User: The target is a SigM family RNA polymerase sigma factor from Eubacteriales: MGVRFEEVYQRQKHAVYGYLSYMTKDEDTAEDLAQETFLKVYLGLKGFKGDCSEKTWCLTIARNTFLSFARKKQPVLLEEGDMERLEAGYERGPEEKLLEEEKAKLIREVLSSLNADDRTIILLRDYEKMTYAEIARVTGLSETVVKVRLHRARLRYRSRYEQRGGDGCGM
The starting design is a 68-residue minibinder: SPMKLVRTAYSKRRPEDAIEILRDVAEEGNEEVRRLYRRAKEAADAGRLDEGQRISEQTLRAYARSLQ

Predicted structure:
Amino acid sequence: MGVRFEEVYQRQKHAVYGYLSYMTKDEDTAEDLAQETFLKVYLGLKGFKGDCSEKTWCLTIARNTFLSFARKKQPVLLEEGDMERLEAGYERGPEEKLLEEEKAKLIREVLSSLNADDRTIILLRDYEKMTYAEIARVTGLSETVVKVRLHRARLRYRSRYEQRGGDGCGM
Amino acid sequence: SPMKLVRTAYSKRRPEDAIEILRDVAEEGNEEVRRLYRRAKEAADAGRLDEGQRISEQTLRAYARSLQ
């Protein structure tokens, strides 16, 4: 039913797009993967039994869509290290927006320097506010492994944020 | 929007996904919509993806008209 899908899309589009935007090199790729994600959501909606939250389900599909793309087309996205800037080509706004863009650029650069697993766990926990159980469902990990990996991912994030001139812990 | 989903399916060279969306629309549509659905499916199954996409989009436009 188109109405049921449209409601799911409206509720989940920002979480899915936000996640994919942070996982990819550029906004066009993020948009393409988001469209593919919601195609899969549409096709799978009849079979969704509600054994996890709608958000968990949509982000599971988004992560799997990203992993499939990266493995086939851009394996560099899976590894830690430097990535090309995703902000190339955007016009700058007023000076106040420019300062916010510089902070957002630093955050994106630090996240991009982490491997995909670390990026995912930080985004799901710290941006999407998911529980450990929900993250375990999205990633296929146990809750114990999620806790350990999240702790280590946050330490690596903080270290690299500070190394690149960021002040404070970003908490 | 079904139109965006259908376009995505063809862009990924997965016309079968588009046809599944059209089947859902055709089940609720009039005879014109169902005829266009069958033509879209025939073209897609034959591997004529440009034609399949054009007819798939026609199917969705016919469905939208039938709701007015």
């Amino acid at each position: 039913m188109g109405v049921r899908f449209e409601e799911v899309y409206q509720r989940q589009k920002h979480a899915v797009y936000g996640y994919l935007s942070y996982m990819t090199k550029d906004e066009d790729t993020a948009e393409d993967l988001a469209q593919e994600t919601f195609l899969k959501v549409y096709l799978g909606l009849k079979g969704f039994k509600g054994d996890c939250s709608e958000k968990t389900w949509c982000l599971t599909i988004a992560r799997n869509t990203f992993l499939s793309f990266a493995r086939k087309k851009q394996p560099v996205l899976l590894e830690e290290g430097d990535m090309e800037r995703l902000e190339a080509g955007y016009e700058r706004g007023p000076e106040e927006k420019l300062l916010e863009e510089e902070k957002a650029k630093l955050i994106r650069e630090v996240l991009s320097s982490l491997n995909a697993d670390d990026r995912t766990i930080i985004l799901l926990r710290d941006y999407e506010k998911m529980t450990y159980a929900e993250i375990a469902r999205v990633t296929g990990l146990s809750e114990t492994v999620v806790k350990v990996r999240l702790h280590r991912a946050r330490l690596r994030y903080r270290s690299r944020y500070e190394q690149r001139g960021g002040d404070g812990c970003g908490m | 929007s079904p139109m965006k989903l259908v376009r995505t399916a063809y862009s990924k060279r997965r016309p079968e996904d588009a046809i599944e969306i059209l089947r859902d629309v055709a089940e609720e549509g009039n005879e014109e919509v169902r005829r266009l659905y069958r033509r879209a499916k025939e073209a897609a199954d034959a591997g004529r993806l440009d034609e399949g996409q054009r007819i798939s989009e026609q199917t969705l436009r016919a469905y939208a008209r039938s709701l007015q």
Where do they meet?

Reply: Binder helices 1 and 2 cover a helical target surface, where hydrophobic F5, L39, Y42 and L43 adjoin polar Q35, acidic D32 and E36, and basic K46. All structures and outcomes here are computed, not measured.

User: Suppose the binder carries I21V. What happens?

Reply: I21, in helix 2, rests against target Y42. Binding would probably weaken. The variant has no reliable placement; perhaps the shorter valine reaches the ring less well.

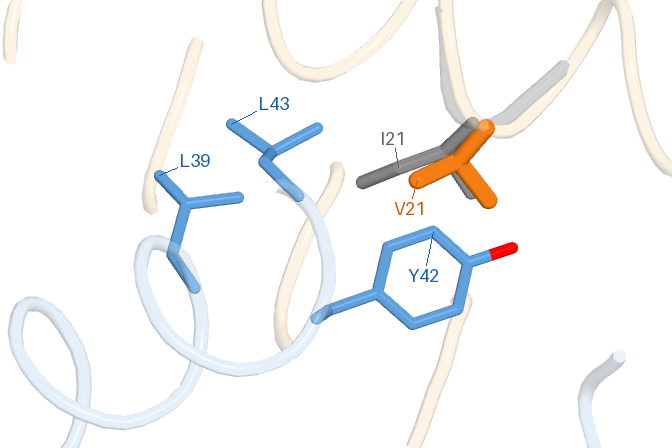
I21V overlaid on the parent pose near target L39, Y42 and L43, with the old side chain gray, the new orange and target residues blue. Here and below, any dashes link polar atoms that lie close in one sampled model; the text counts only contacts that most of the models share.

User: What is expected of T8I with Y63W?

Reply: T8, in helix 1, touches target Q35 and L39, while Y63, in helix 4, has no regular partner. Binding is likely comparable. I8 meets the same residues and W63 adds no lasting contact. The start remains the parent sequence.

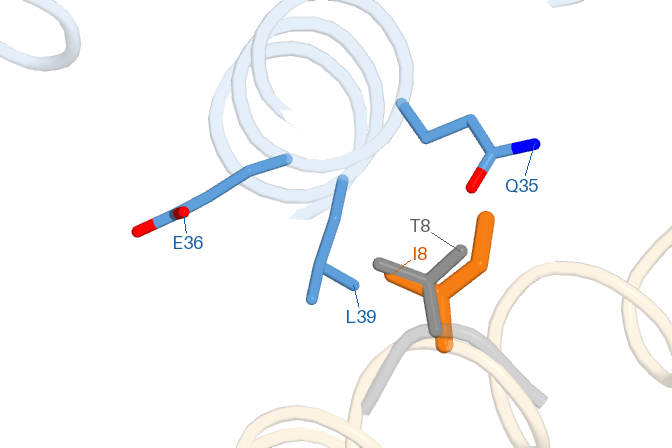
T8I beside target Q35, E36 and L39.

User: Does the binder attach better after S11R?

Reply: S11, in helix 1, has no consistent target contact. Yes, the variant is predicted to attach better. R11 forms a salt bridge with target D32 and a hydrogen bond to target Q35, probably because its long, positive side chain reaches where serine cannot. S11R joins the parent sequence.

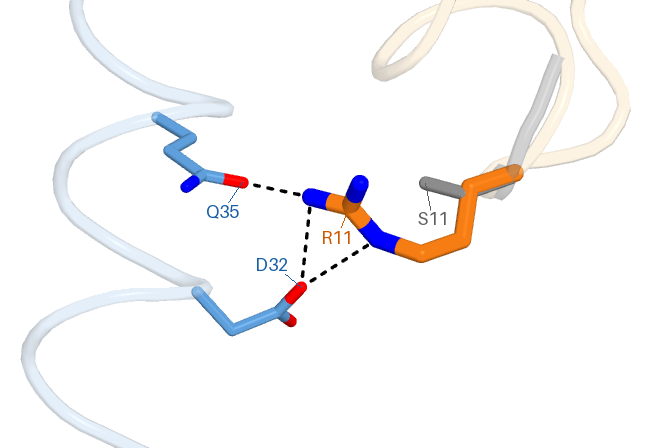
S11R beside target D32 and Q35.

User: What if L5I and D17E come together?

Reply: L5, in helix 1, nestles among target F5, L39 and Y42; D17, in helix 2, meets target L39 and L43. Binding would probably weaken greatly. No dependable pose emerges. Isoleucine's branching or glutamate's length might disturb the fit, but their effects cannot be separated.

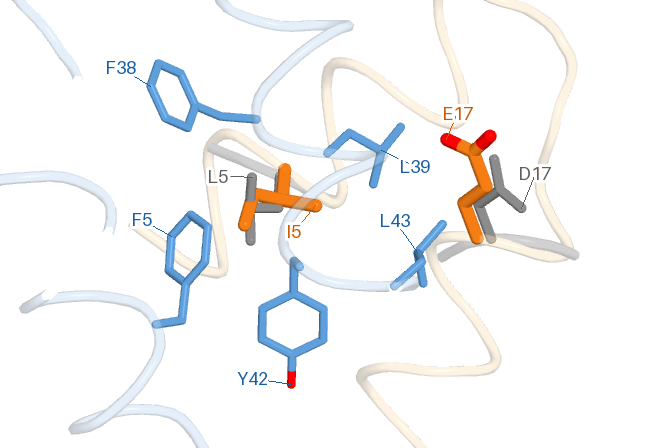
L5I and D17E overlaid on the parent pose near target F5, F38, L39, Y42 and L43.

User: How does R11K compare with the parent sequence?

Reply: R11 engages target D32 and Q35. Binding is likely much impaired, and the placement is uncertain. Lysine keeps the charge, so this parent sequence may depend on arginine's wider hydrogen-bonding group.

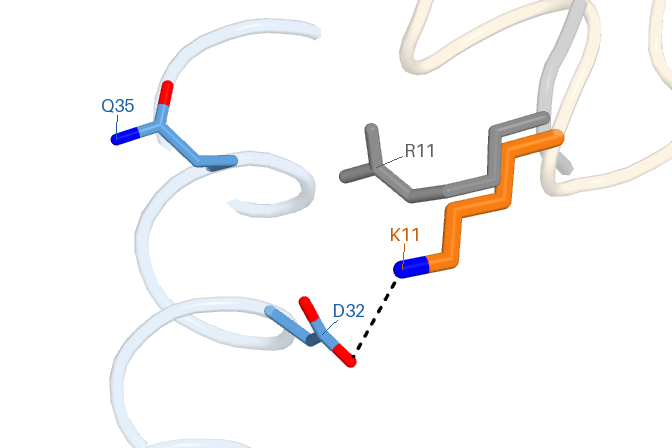
R11K beside target D32 and Q35.

User: Do L5E and I21V improve attachment?

Reply: L5 contacts target F5, L39 and Y42, and I21 shares that tyrosine. No, predicted attachment is far poorer, with no settled pose. A charge among hydrophobic residues is plausibly costly, though I21V is already unfavorable alone.

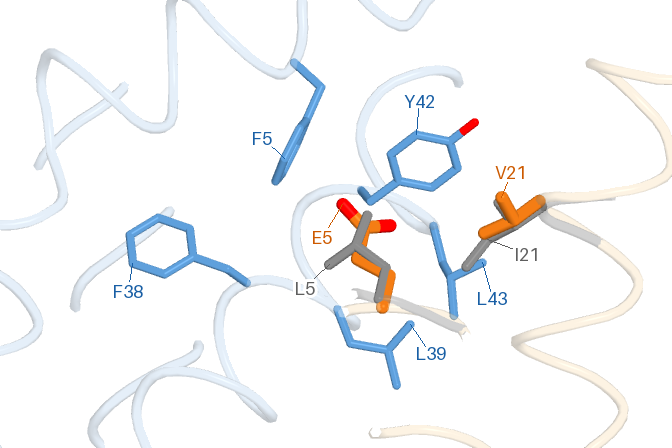
L5E and I21V overlaid on the parent pose near target F5, F38, L39, Y42 and L43.

User: What would R11D do?

Reply: R11 pairs with target D32 and bonds to target Q35. Binding would probably fall sharply. The modelled pose is unreliable, but aspartate would presumably repel the acid that arginine attracts.

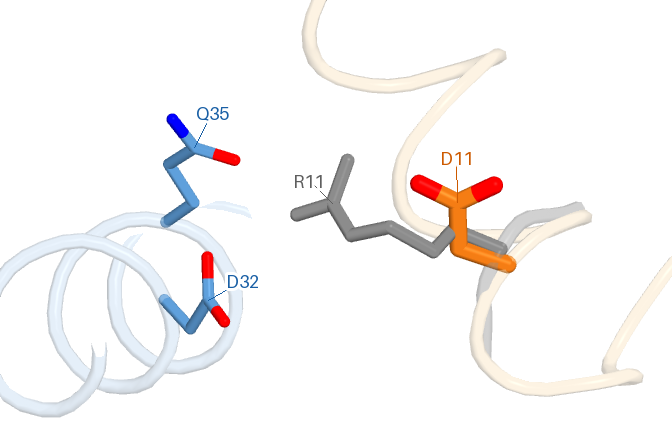
R11D beside target D32 and Q35.

User: What is the outlook for S1R?

Reply: S1, at the binder's nonhelical tip, only brushes target E6. Binding is likely much impaired. No clear pose results, and that faint contact does not explain the loss.

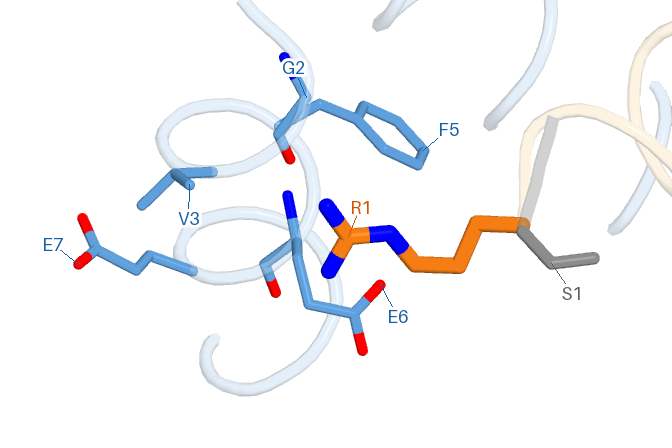
S1R overlaid on the parent pose near target G2, V3, F5, E6 and E7.

User: Is attachment better with K4H and D17N?

Reply: K4, in helix 1, grazes target E31 and Q35, while D17 lies against target L39 and L43. No, it is predicted to be far weaker, without a trustworthy pose. Both positions largely lose their charge, and either loss could matter.

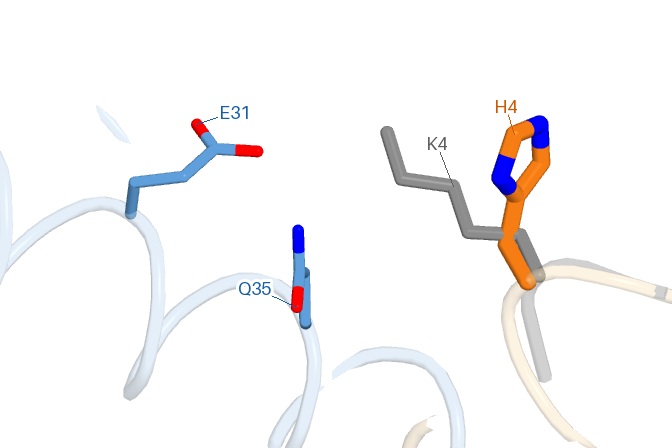
K4H overlaid on the parent pose near target E31 and Q35.

User: Suppose R14S is introduced. What follows?

Reply: R14, in a binder loop, has no persistent target partner in this parent sequence. Binding would probably weaken greatly. The placement is uncertain, and the contacts do not explain why.

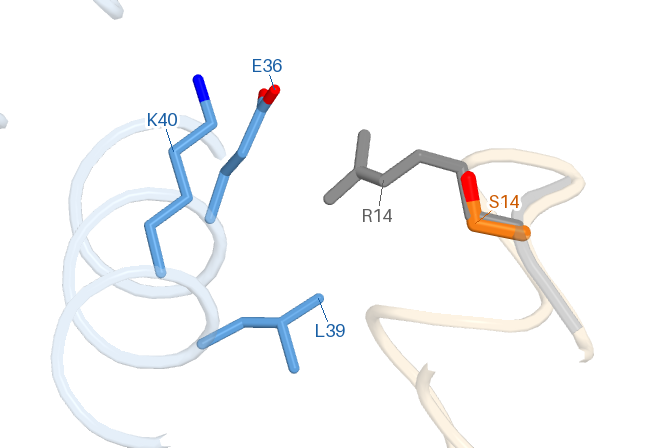
R14S near target E36, L39 and K40.

User: How is R11L expected to fare?

Reply: R11 links to target D32 and Q35. Binding is likely much impaired, with no convincing pose. Leucine can form neither polar interaction, suggesting that bulk alone is insufficient here.

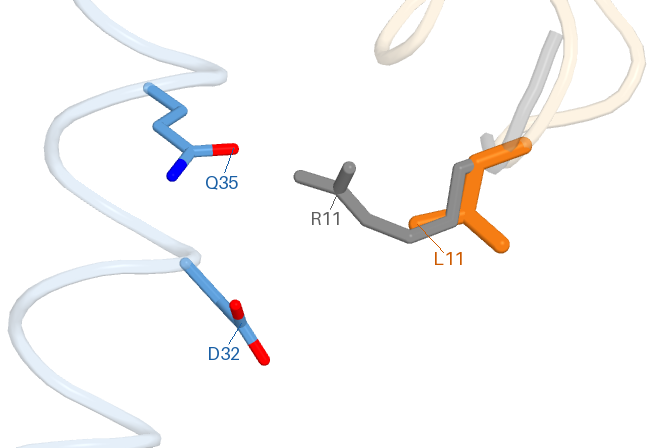
R11L beside target D32 and Q35.

User: Does P2L make the binder attach better?

Reply: P2, early in helix 1, makes no lasting target contact. Yes, predicted attachment is far better. L2 lies against target Y42 and L5 gains target F38, although T8 loses target L39. Leucine probably extends the hydrophobic surface, and replacing proline may let the helix settle differently. P2L joins S11R in the parent sequence.

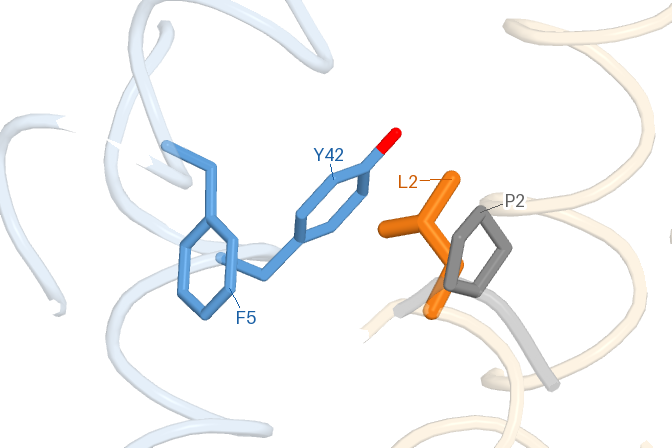
P2L beside target F5 and Y42.

User: What would happen with K4M and T8Y?

Reply: K4 skims target E31 and Q35; T8 touches and hydrogen-bonds to that glutamine. Binding would likely improve. M4 meets target Y9 and Q35, while Y8 spans target Q35, E36 and L39, hydrogen-bonding to the glutamate. Binder L2 gains target F5 and binder E28 bonds to the backbone of target M1, but binder K12 loses its salt bridge to target E36. Fuller packing may explain the gain, though neither edit can take sole credit. Both are carried forward.

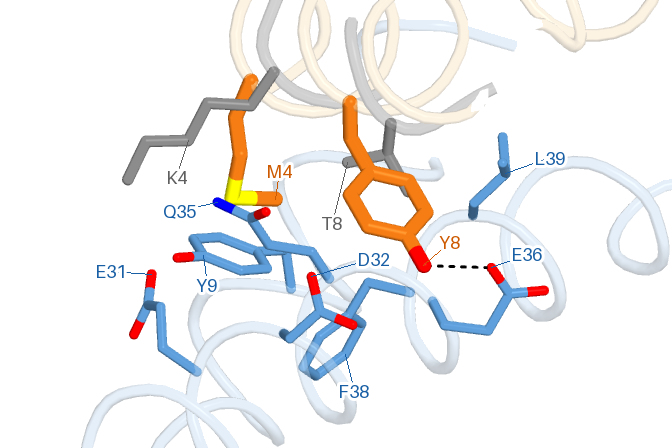
T8Y and K4M among target Y9, E31, D32, Q35, E36, F38 and L39.

User: What is expected of Y8N?

Reply: Y8 covers target Q35, E36 and L39. Binding is likely much impaired, and no reliable pose remains. Asparagine is probably too short to reproduce the ring's packing and the hydroxyl's bond.

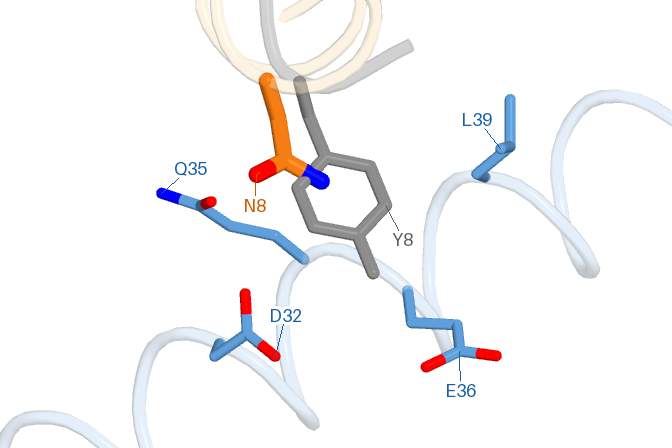
Y8N beside target D32, Q35, E36 and L39.

User: Does L5V improve attachment?

Reply: L5 sits among target F5, F38, L39 and Y42. No, it is predicted to stay about as before. V5 loses the tyrosine but keeps the others, which apparently suffices. The parent sequence retains L5.

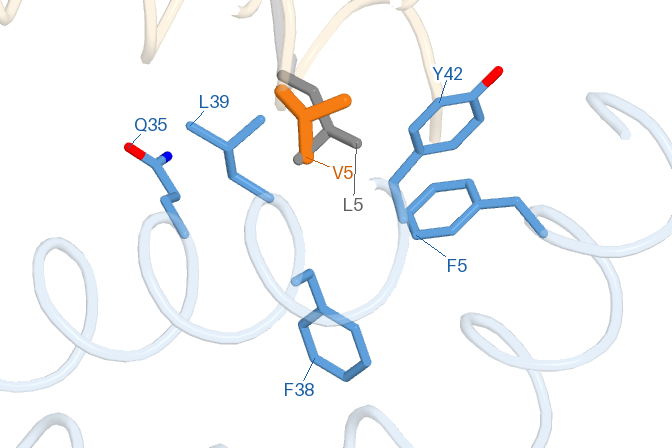
L5V among target F5, Q35, F38, L39 and Y42.

User: Suppose R11K comes with E28M. What then?

Reply: R11 engages target D32 and Q35; E28, in helix 2, bonds to the backbone of target M1. Binding would probably change little. K11 keeps the salt bridge, but both hydrogen bonds disappear. Lysine's earlier cost may be cushioned by the added packing, though E28M could also contribute. Neither edit is kept.

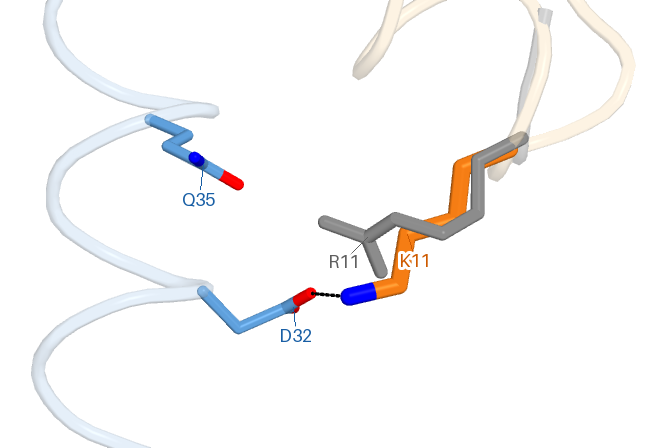
R11K beside target D32 and Q35.

User: How does L5E alone compare?

Reply: L5 contacts target F5, F38, L39 and Y42. Binding is likely much impaired. The modelled binder adopts a different pose, with E5 against target V148, plausibly because burying a charge in the original patch is unfavorable.

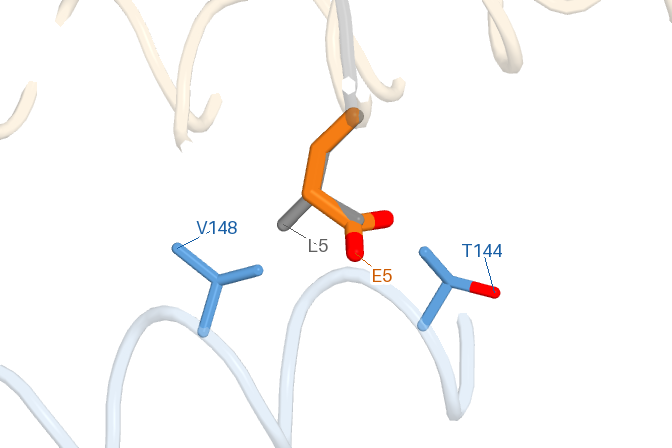
L5E near target T144 and V148, with the old binder overlaid on the new pose.

User: Which design ranks best overall?

Reply: The one carrying P2L, K4M, T8Y and S11R: SLMMLVRYAYRKRRPEDAIEILRDVAEEGNEEVRRLYRRAKEAADAGRLDEGQRISEQTLRAYARSLQ
Its interface is confidently modelled, and its predicted binding is far better than the start's.

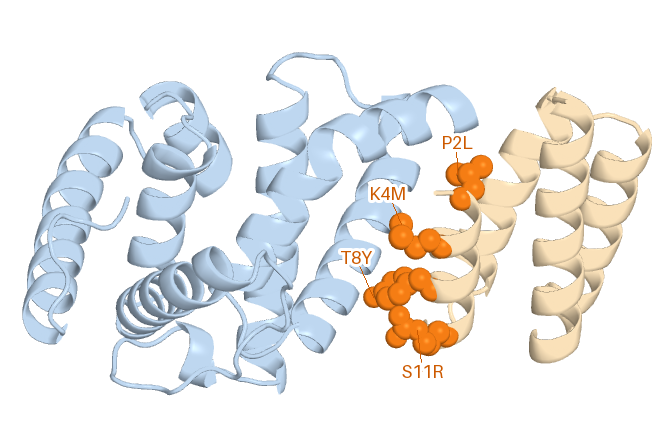
The final complex, with the target pale blue, the binder pale orange and side chains that differ from the start as orange spheres.

User: What does this target want from a binder?

Reply: The predictions favor a hydrophobic face on helix 1: leucine at position 2 against target F5 and Y42, and leucine or valine at 5 against target F5, F38 and L39. They favor tyrosine at 8, reaching target E36, together with methionine at 4. Binder R11 and K12 offer positive charge to target D32, and in the final design R14 pairs with target E36. On helix 2, I21 meets target Y42, D17 and E20 meet target L43, and D24 links target Y42 and K46.

The predictions disfavor glutamate at 5, asparagine at 8, and aspartate or leucine at 11, where lysine's tolerance depends on context. S1R, R14S and I21V also look unfavorable, while edits at D17 fare poorly in pairs that leave their own effect unknown.